Design review of an antibody Fv against a Mesorhizobium nucleotidyltransferase domain-containing protein

Target sequence: MKSRSLLQAAGVFEMIFACRVAGICSDWYVFGSVARGAQLPSDIDILCIVQKPGDVSAVYRASEVHLLRAPIHLRILSVENEASLNFIKRCSAVPLL

Starting Fv: VH: QVQLQQSGAELVRAGSSVKMSCKASGYTSLLAAFNWVKQRPGQGLEWIGYIKTAHGYASYNEKFKGKTTLTVDRSSSTAYMQLRSLTSEDAAVYFCARQYVARPGGIPILGISWGQGTTLTVSS VL: DIQMTQTTSSLSASLGDRVTISCRASQDVYDVLNWYQQKPDGTVKLLIYYASELHSGVPSRFSGSGSGTDYSLTISNLEHEDIATYFCQQTIQSPKTFGGGTKLEIK

Computed backbone of the complex, before any changes:
Amino acid sequence: MKSRSLLQAAGVFEMIFACRVAGICSDWYVFGSVARGAQLPSDIDILCIVQKPGDVSAVYRASEVHLLRAPIHLRILSVENEASLNFIKRCSAVPLL
Amino acid sequence: QVQLQQSGAELVRAGSSVKMSCKASGYTSLLAAFNWVKQRPGQGLEWIGYIKTAHGYASYNEKFKGKTTLTVDRSSSTAYMQLRSLTSEDAAVYFCARQYVARPGGIPILGISWGQGTTLTVSS
Amino acid sequence: DIQMTQTTSSLSASLGDRVTISCRASQDVYDVLNWYQQKPDGTVKLLIYYASELHSGVPSRFSGSGSGTDYSLTISNLEHEDIATYFCQQTIQSPKTFGGGTKLEIK
Repeated sequence: MKSRSLLQAAGVFEMIFACRVAGICSDWYVFGSVARGAQLPSDIDILCIVQKPGDVSAVYRASEVHLLRAPIHLRILSVENEASLNFIKRCSAVPLL
Repeated sequence: QVQLQQSGAELVRAGSSVKMSCKASGYTSLLAAFNWVKQRPGQGLEWIGYIKTAHGYASYNEKFKGKTTLTVDRSSSTAYMQLRSLTSEDAAVYFCARQYVARPGGIPILGISWGQGTTLTVSS
Repeated sequence: DIQMTQTTSSLSASLGDRVTISCRASQDVYDVLNWYQQKPDGTVKLLIYYASELHSGVPSRFSGSGSGTDYSLTISNLEHEDIATYFCQQTIQSPKTFGGGTKLEIK
């Protein structure tokens, strides 16, 4: 799948793995032009949903190197915030496995 | 230590454009983002946007889209900000602030270095 | 946009005092918040990141605390070099907004 190759080349899966090694319960999605199949996007829009609001900063700490290395735009929401915002549905975000 | 040197003060006519620079010197890494910040006299700080050194990706405060263009020359570790269609509202001190992560192979430690600022005066 | 509010715009204290500077966000910023010091000559430096982490080389008399929408910078044992304006900044989302600043003067 072309989107998966783009995400792997940008280090998105390495970023997700770093958060999981840090013990953060999180669910990950892609949205924006990459989710719609763009092959040469200017950036990569990633959504992270954390179970605990206190884990938001932990995600940023684990992600900082990856965010500086690649053109990743990371949005982090708690489960409670997502329930209120319905961001996944509104932005047609696609889960990453 | 990384030091940031910004270009000198500018006096520019209303309606024209200006391009200012921010050069990082010392042991610099491409794992960094140059932020730009506006400070009008006697006022607070306003975030303009950033540009990431590794790939040139820029992100802007919506208020400054159309007004500003951020670029970076990776070989010289120099970031640039262009302001266009200058008005008296653009007269300010402009800072660059370079965000970087120390110890990228270990526990990351955030670092931010600030330049000395560039004063922009706009004449009619 | 997340609005950052520092309700105290200026503050006067004596040498050796302990002061606390407040910063309130219009929504939860999840401790993703920096504190900066701007000296009278205009120079700016980072003091605190992630709400409570002391930046390398910053004296331990500076500390940060808070959570959710309410954050504080505390300066113990004030010294003359602490004459400055102090700003908070959230970096959880763009635009990465600053508080209005708190100017600290020493009597």

The starting design sat across the target's helical stretch from Pro53 to Arg69 and the neighbouring loops. VL Tyr30, Val32, Tyr50, Glu53 and Ile92 covered Pro53 through Glu64, while VH Val101 and Leu31 continued to Arg69. VH Lys52, His55 and Tyr57 met the backbone around Ala70, along with Pro71 and Asp43.

All structures and binding effects here were computed, not measured. Numbering is sequential along each chain, and residues without a VH or VL label belong to the target. Each design was made from the template, the best design up to that point.

1. VL Gln93Asp, modelled against the target, gave essentially no change in affinity. The glutamine had only grazed Arg75, and the shorter aspartate found no steady partner despite its complementary charge. The mutation was not kept.

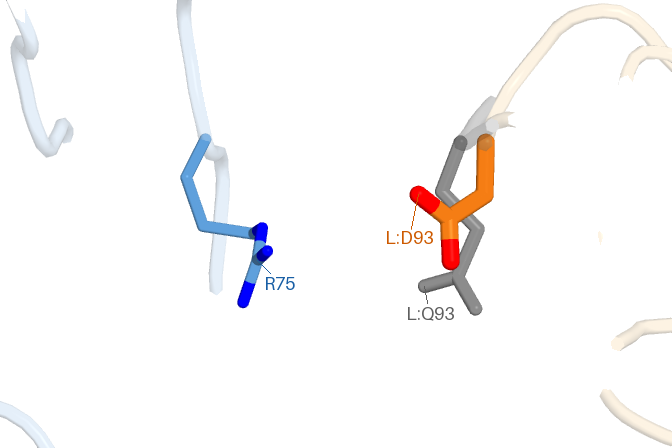
VL Gln93Asp near Arg75, with the old side chain gray, the new one orange and target residues blue. In every panel, a dashed line is a polar contact in that particular model; the description keeps to bonds found in a majority of the models.

2. VH Val101Met, VH Pro104Phe and VL Glu53Trp made the binder far less sticky in the prediction. VH Val101 had nestled against Glu64, Val65 and Leu68, and VL Glu53 had formed a salt bridge with Arg61; VH Pro104 had no steady contact. The variant could not be placed reliably, so crowding by three larger side chains was only a possible cause.

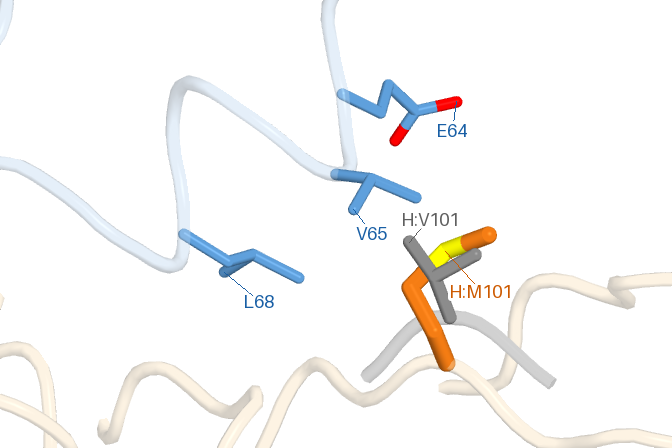
VH Val101Met with Glu64, Val65 and Leu68.

3. The binder with VH Pro108Glu, VL Thr91Asn and VL Gln93Asp was predicted to be comparable to the template. VH Glu108 brushed Arg61 and Val65 without forming a salt bridge, VL Asn91 hydrogen-bonded to Tyr60 through its backbone, and VL Asp93 again lacked a partner. The template stayed.

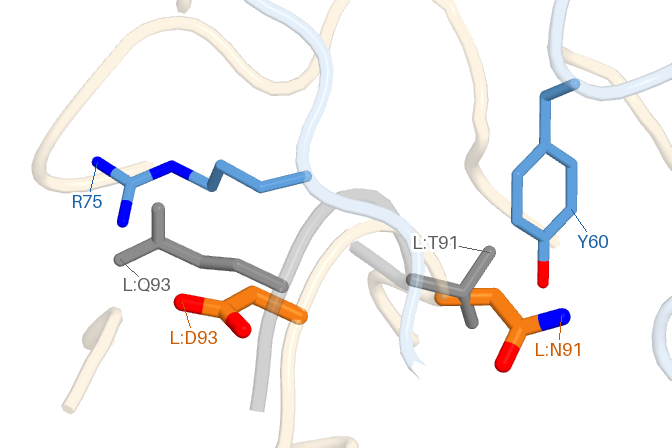
VL Thr91Asn and Gln93Asp with Tyr60 and Arg75.

4. Between the template and the variant with VH Ala32Gln, VH Leu110Phe and VL Tyr50Leu, the template was by far the better predicted binder. Both VH sites had been marginal, but VL Tyr50 had lain across Ser57, Tyr60, Arg61 and Glu64, hydrogen-bonding to the last. Leucine offered neither ring nor hydroxyl, a plausible cost, though no dependable pose emerged.

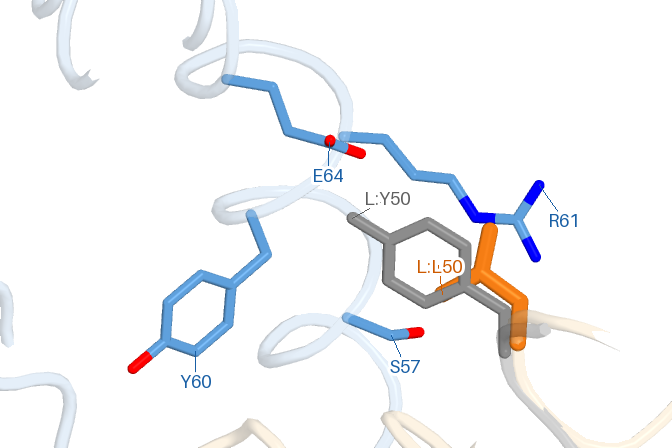
VL Tyr50Leu laid onto the template's pose, with Ser57, Tyr60, Arg61 and Glu64.

5. VH Val101Ala, VL Val32Ile and VL Ile92Tyr brought a computed gain in affinity. VH Ala101 drew back from the helix, while VL Ile32 kept the valine's contacts with Ser57 and Tyr60. VL Tyr92 gave up the isoleucine's hold on Tyr60 to rest on Val56 and hydrogen-bond to the Ile76 backbone. Reaching that strand may have helped, but no mutation was tested alone. This design became the template.

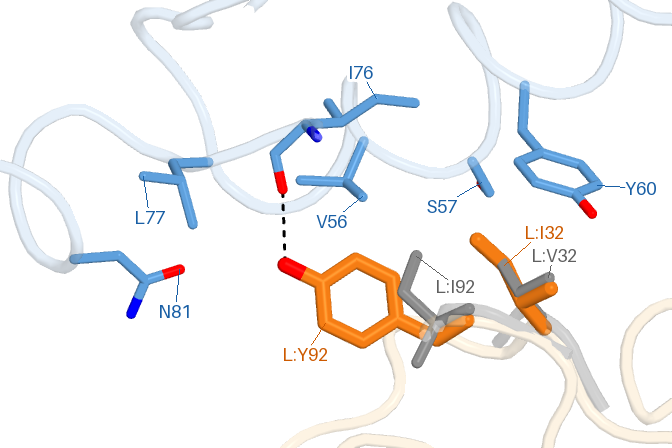
VL Ile92Tyr and Val32Ile with Val56, Ser57, Tyr60 and Ile76.

6. VH His55Trp and VH Ala101Trp left the binder much less sticky in the model. The histidine had fitted against Ala70 and Pro71 and hydrogen-bonded to the Arg69 backbone, while the alanine lay close to Val65 and Leu68. Either indole may have been too bulky, but the pose was too uncertain to tell.

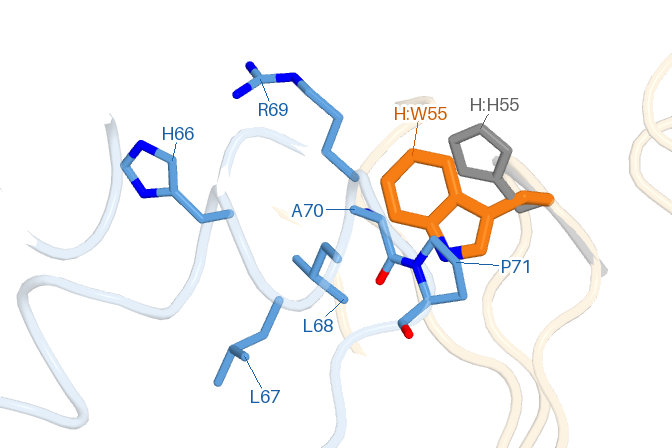
VH His55Trp laid onto the template's pose, with Arg69, Ala70 and Pro71.

7. The binder with VL Thr91Arg was predicted to be stronger than the template. The threonine's backbone had hydrogen-bonded to Tyr60, which the arginine merely skimmed. VH Leu110 replaced VL Tyr50 in packing against Glu64, and VH Leu31 slipped off Leu68. These contacts did not explain the gain. The mutation was carried forward.

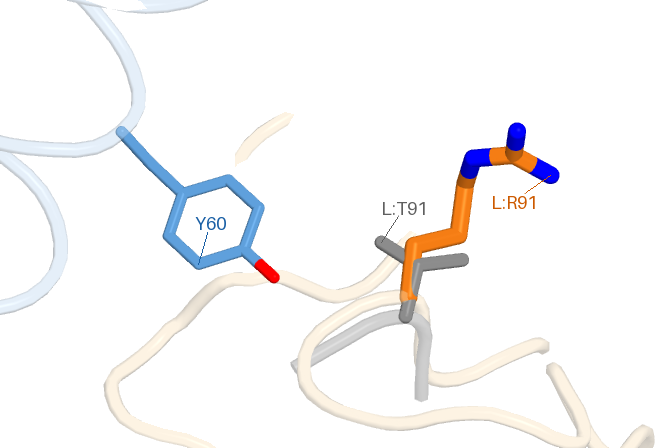
VL Thr91Arg beside Tyr60.

8. Of the template and the variant with VH Ala54Val, VH Tyr57Asn and VL Tyr50Lys, the predictions strongly favored the template. VH Val54 stayed on Arg69, and VH Asn57 kept Pro71 while hydrogen-bonding to Asp43 and the Ser42 backbone. VL Lys50 formed a salt bridge with Glu64 but put positive charge beside Arg61, where the ring had rested. The new polar bonds apparently could not make up for two lost rings.

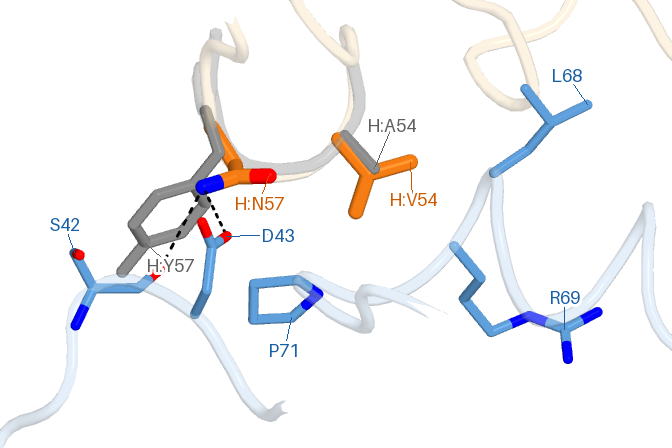
VH Tyr57Asn and Ala54Val with Ser42, Asp43, Arg69 and Pro71.

9. VH Tyr57Phe, VL Glu53Gly and VL Arg91Tyr left predicted affinity about unchanged. VH Phe57 lay on Ser42 and Pro71 as the tyrosine had, suggesting that the ring mattered more than the hydroxyl. VL Gly53 lost the Arg61 salt bridge, which seemed dispensable in this combination, and VL Tyr91 remained marginal at Tyr60. None was kept.

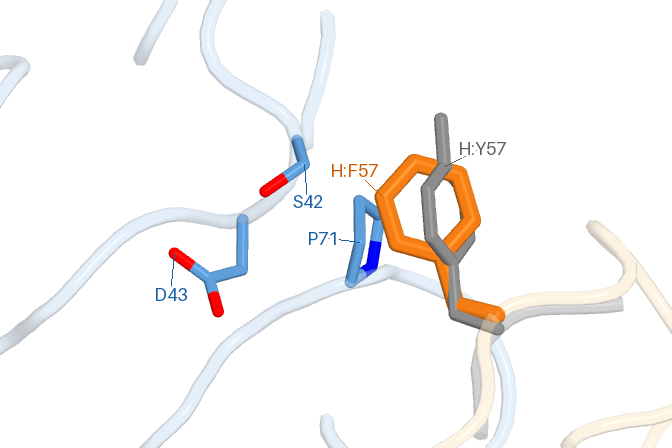
VH Tyr57Phe with Ser42, Asp43 and Pro71.

10. VH Leu31Arg, VH Tyr57Glu and VL Tyr50Arg were predicted to make the binder far less sticky. Each replaced a packing side chain with a charge matching one nearby: Arg69, Asp43 and Arg61, respectively. Repulsion and the loss of both rings were plausible causes, but no trustworthy pose was available to show them.

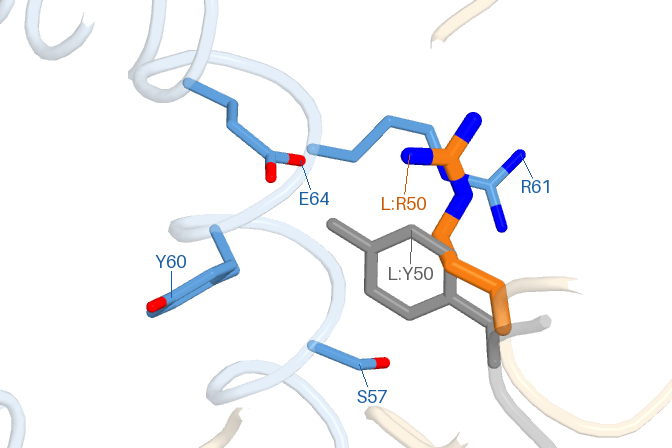
VL Tyr50Arg with Ser57, Tyr60, Arg61 and Glu64.

11. The binder with VH Leu31Ala and VH Pro108Leu was computed to be stronger than the template. The alanine packed against both Leu68 and Arg69, where the leucine had held only Arg69. VH Leu108 lightly touched Arg61 and Val65, which the proline had not steadily reached. VH Arg103 gained a hydrogen bond to the Arg61 backbone, and VL Tyr50 took back the Glu64 packing from VH Leu110, suggesting a better seat on the helix. Both mutations entered the template.

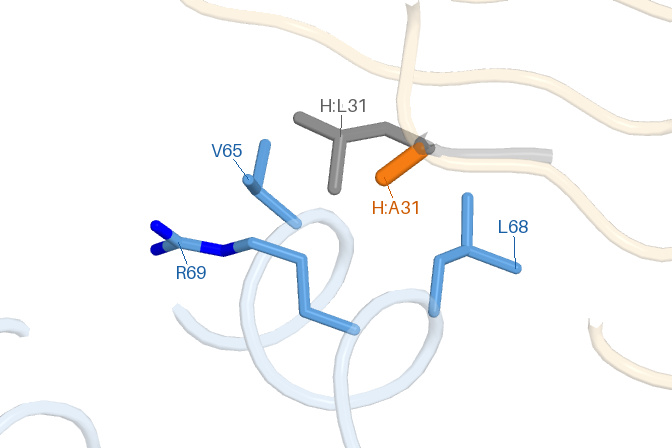
VH Leu31Ala with Val65, Leu68 and Arg69.

12. Set against the variant with VH Tyr57Val, VL Ile32Gln and VL Gln93Gly, the template was much the better predicted binder. VH Val57 kept Pro71 but lost the tyrosine's packing and hydrogen bond at Asp43. VL Gln32 held Tyr60 but not Ser57, and VL Gly93 lost a faint Arg75 contact. Thinner packing on both chains probably outweighed new contacts elsewhere with Glu64.

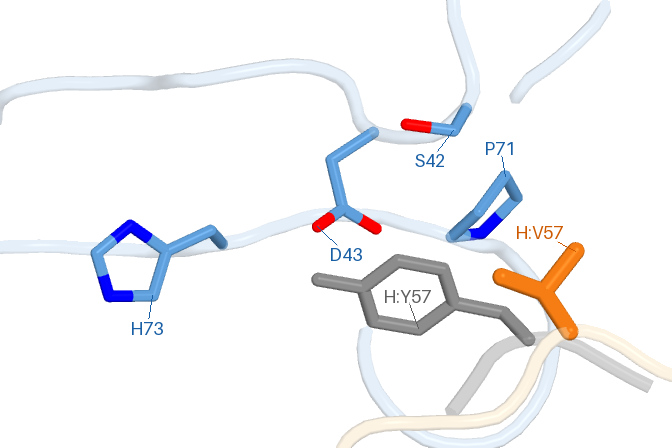
VH Tyr57Val with Ser42, Asp43, Pro71 and His73.

13. VH Lys52Val and VL Glu53Gln produced a modelled loss in affinity. The lysine had hydrogen-bonded to the backbones of Leu67, Ala70 and Ile72, whereas valine, with no side-chain donor, simply leaned on Arg69. VL Gln53 lost the Arg61 salt bridge. Since design 9 had tolerated losing that bridge, the lysine was the likelier cause.

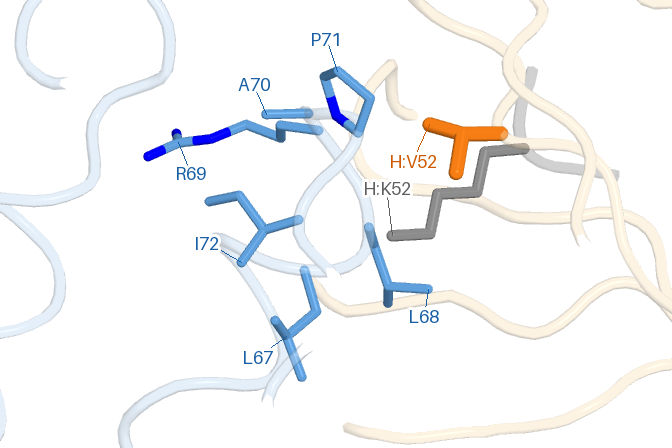
VH Lys52Val with Leu67, Arg69, Ala70 and Ile72.

14. VH Arg103Ile, VH Leu110Ala and VL Tyr92Thr rendered the binder far less sticky by prediction. VH Ile103 exchanged the hydrogen bond to the Arg61 backbone for packing on Val65, and VH Ala110 remained marginal at Glu64. VL Thr92 bonded to Tyr60 through its backbone but no longer reached Val56 or Ile76. Shortening the two long side chains likely removed useful anchors.

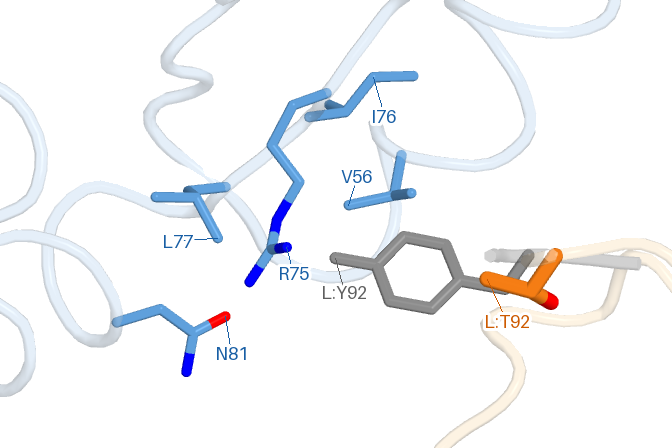
VL Tyr92Thr with Val56, Ile76 and Leu77.

15. The binder with VH Tyr57Thr, VL Ile32Val and VL Tyr50Trp was predicted to be much weaker than the template. VH Thr57 kept Pro71 but lost Asp43, while VL Val32 preserved the isoleucine's contacts. VL Trp50 retained only Arg61 among the tyrosine's partners and lost the Glu64 hydrogen bond, suggesting that aromaticity alone was not enough there.

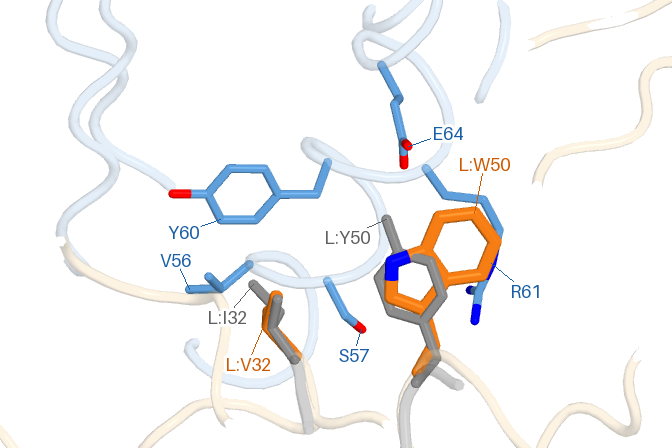
VL Tyr50Trp and Ile32Val with Ser57, Tyr60, Arg61 and Glu64.

16. Between the template and the variant with VH Ala33Pro and VL Glu53Ile, the template was predicted to bind far better. The alanine had only grazed Leu68, and the glutamate had paired with Arg61. Proline may have distorted CDR-H1, or isoleucine may have sat poorly beside the arginine; without a credible pose, the cause stayed open.

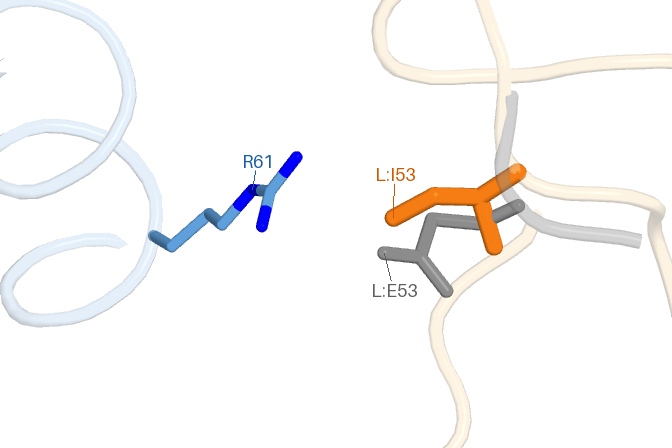
VL Glu53Ile beside Arg61.

Design 11 was the best overall, with a confidently modelled interface and far better predicted binding than the start. It carried VH Leu31Ala, Val101Ala and Pro108Leu, and VL Val32Ile, Thr91Arg and Ile92Tyr.

Final Fv: VH: QVQLQQSGAELVRAGSSVKMSCKASGYTSLAAAFNWVKQRPGQGLEWIGYIKTAHGYASYNEKFKGKTTLTVDRSSSTAYMQLRSLTSEDAAVYFCARQYAARPGGILILGISWGQGTTLTVSS VL: DIQMTQTTSSLSASLGDRVTISCRASQDVYDILNWYQQKPDGTVKLLIYYASELHSGVPSRFSGSGSGTDYSLTISNLEHEDIATYFCQQRYQSPKTFGGGTKLEIK

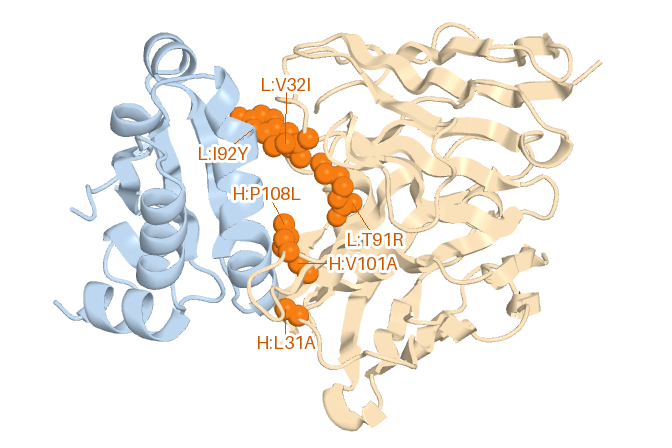
The final complex, with the target pale blue, the binder pale orange and side chains changed from the start as orange spheres.

Most mutations were tested in groups, so individual preferences remained inferences. Along the target's helix, the predictions favored tyrosine at VL 50, spanning Ser57 to Glu64, and a branched hydrophobe at VL 32. They also favored a long aromatic donor at VL 92, reaching Val56 and the Ile76 backbone. VL Tyr30 held Pro53, Val56 and Asn81 but was never varied. Arginine at VL 91 was favored for unclear reasons.

Toward the helix end, the predictions favored small side chains at VH 31 and 101, with VH Arg103 bonding to the Arg61 backbone. The loops appeared to want a lysine donor at VH 52, a compact histidine at VH 55 and an aromatic ring at VH 57 over Pro71.

The predictions disfavored designs that replaced VL Tyr50, removed the ring at VH 57, added bulk at VH 55 or 101, or put like charges beside Arg61, Arg69 or Asp43. The salt bridge from VL Glu53 looked optional, though both designs with a large hydrophobe there fared poorly.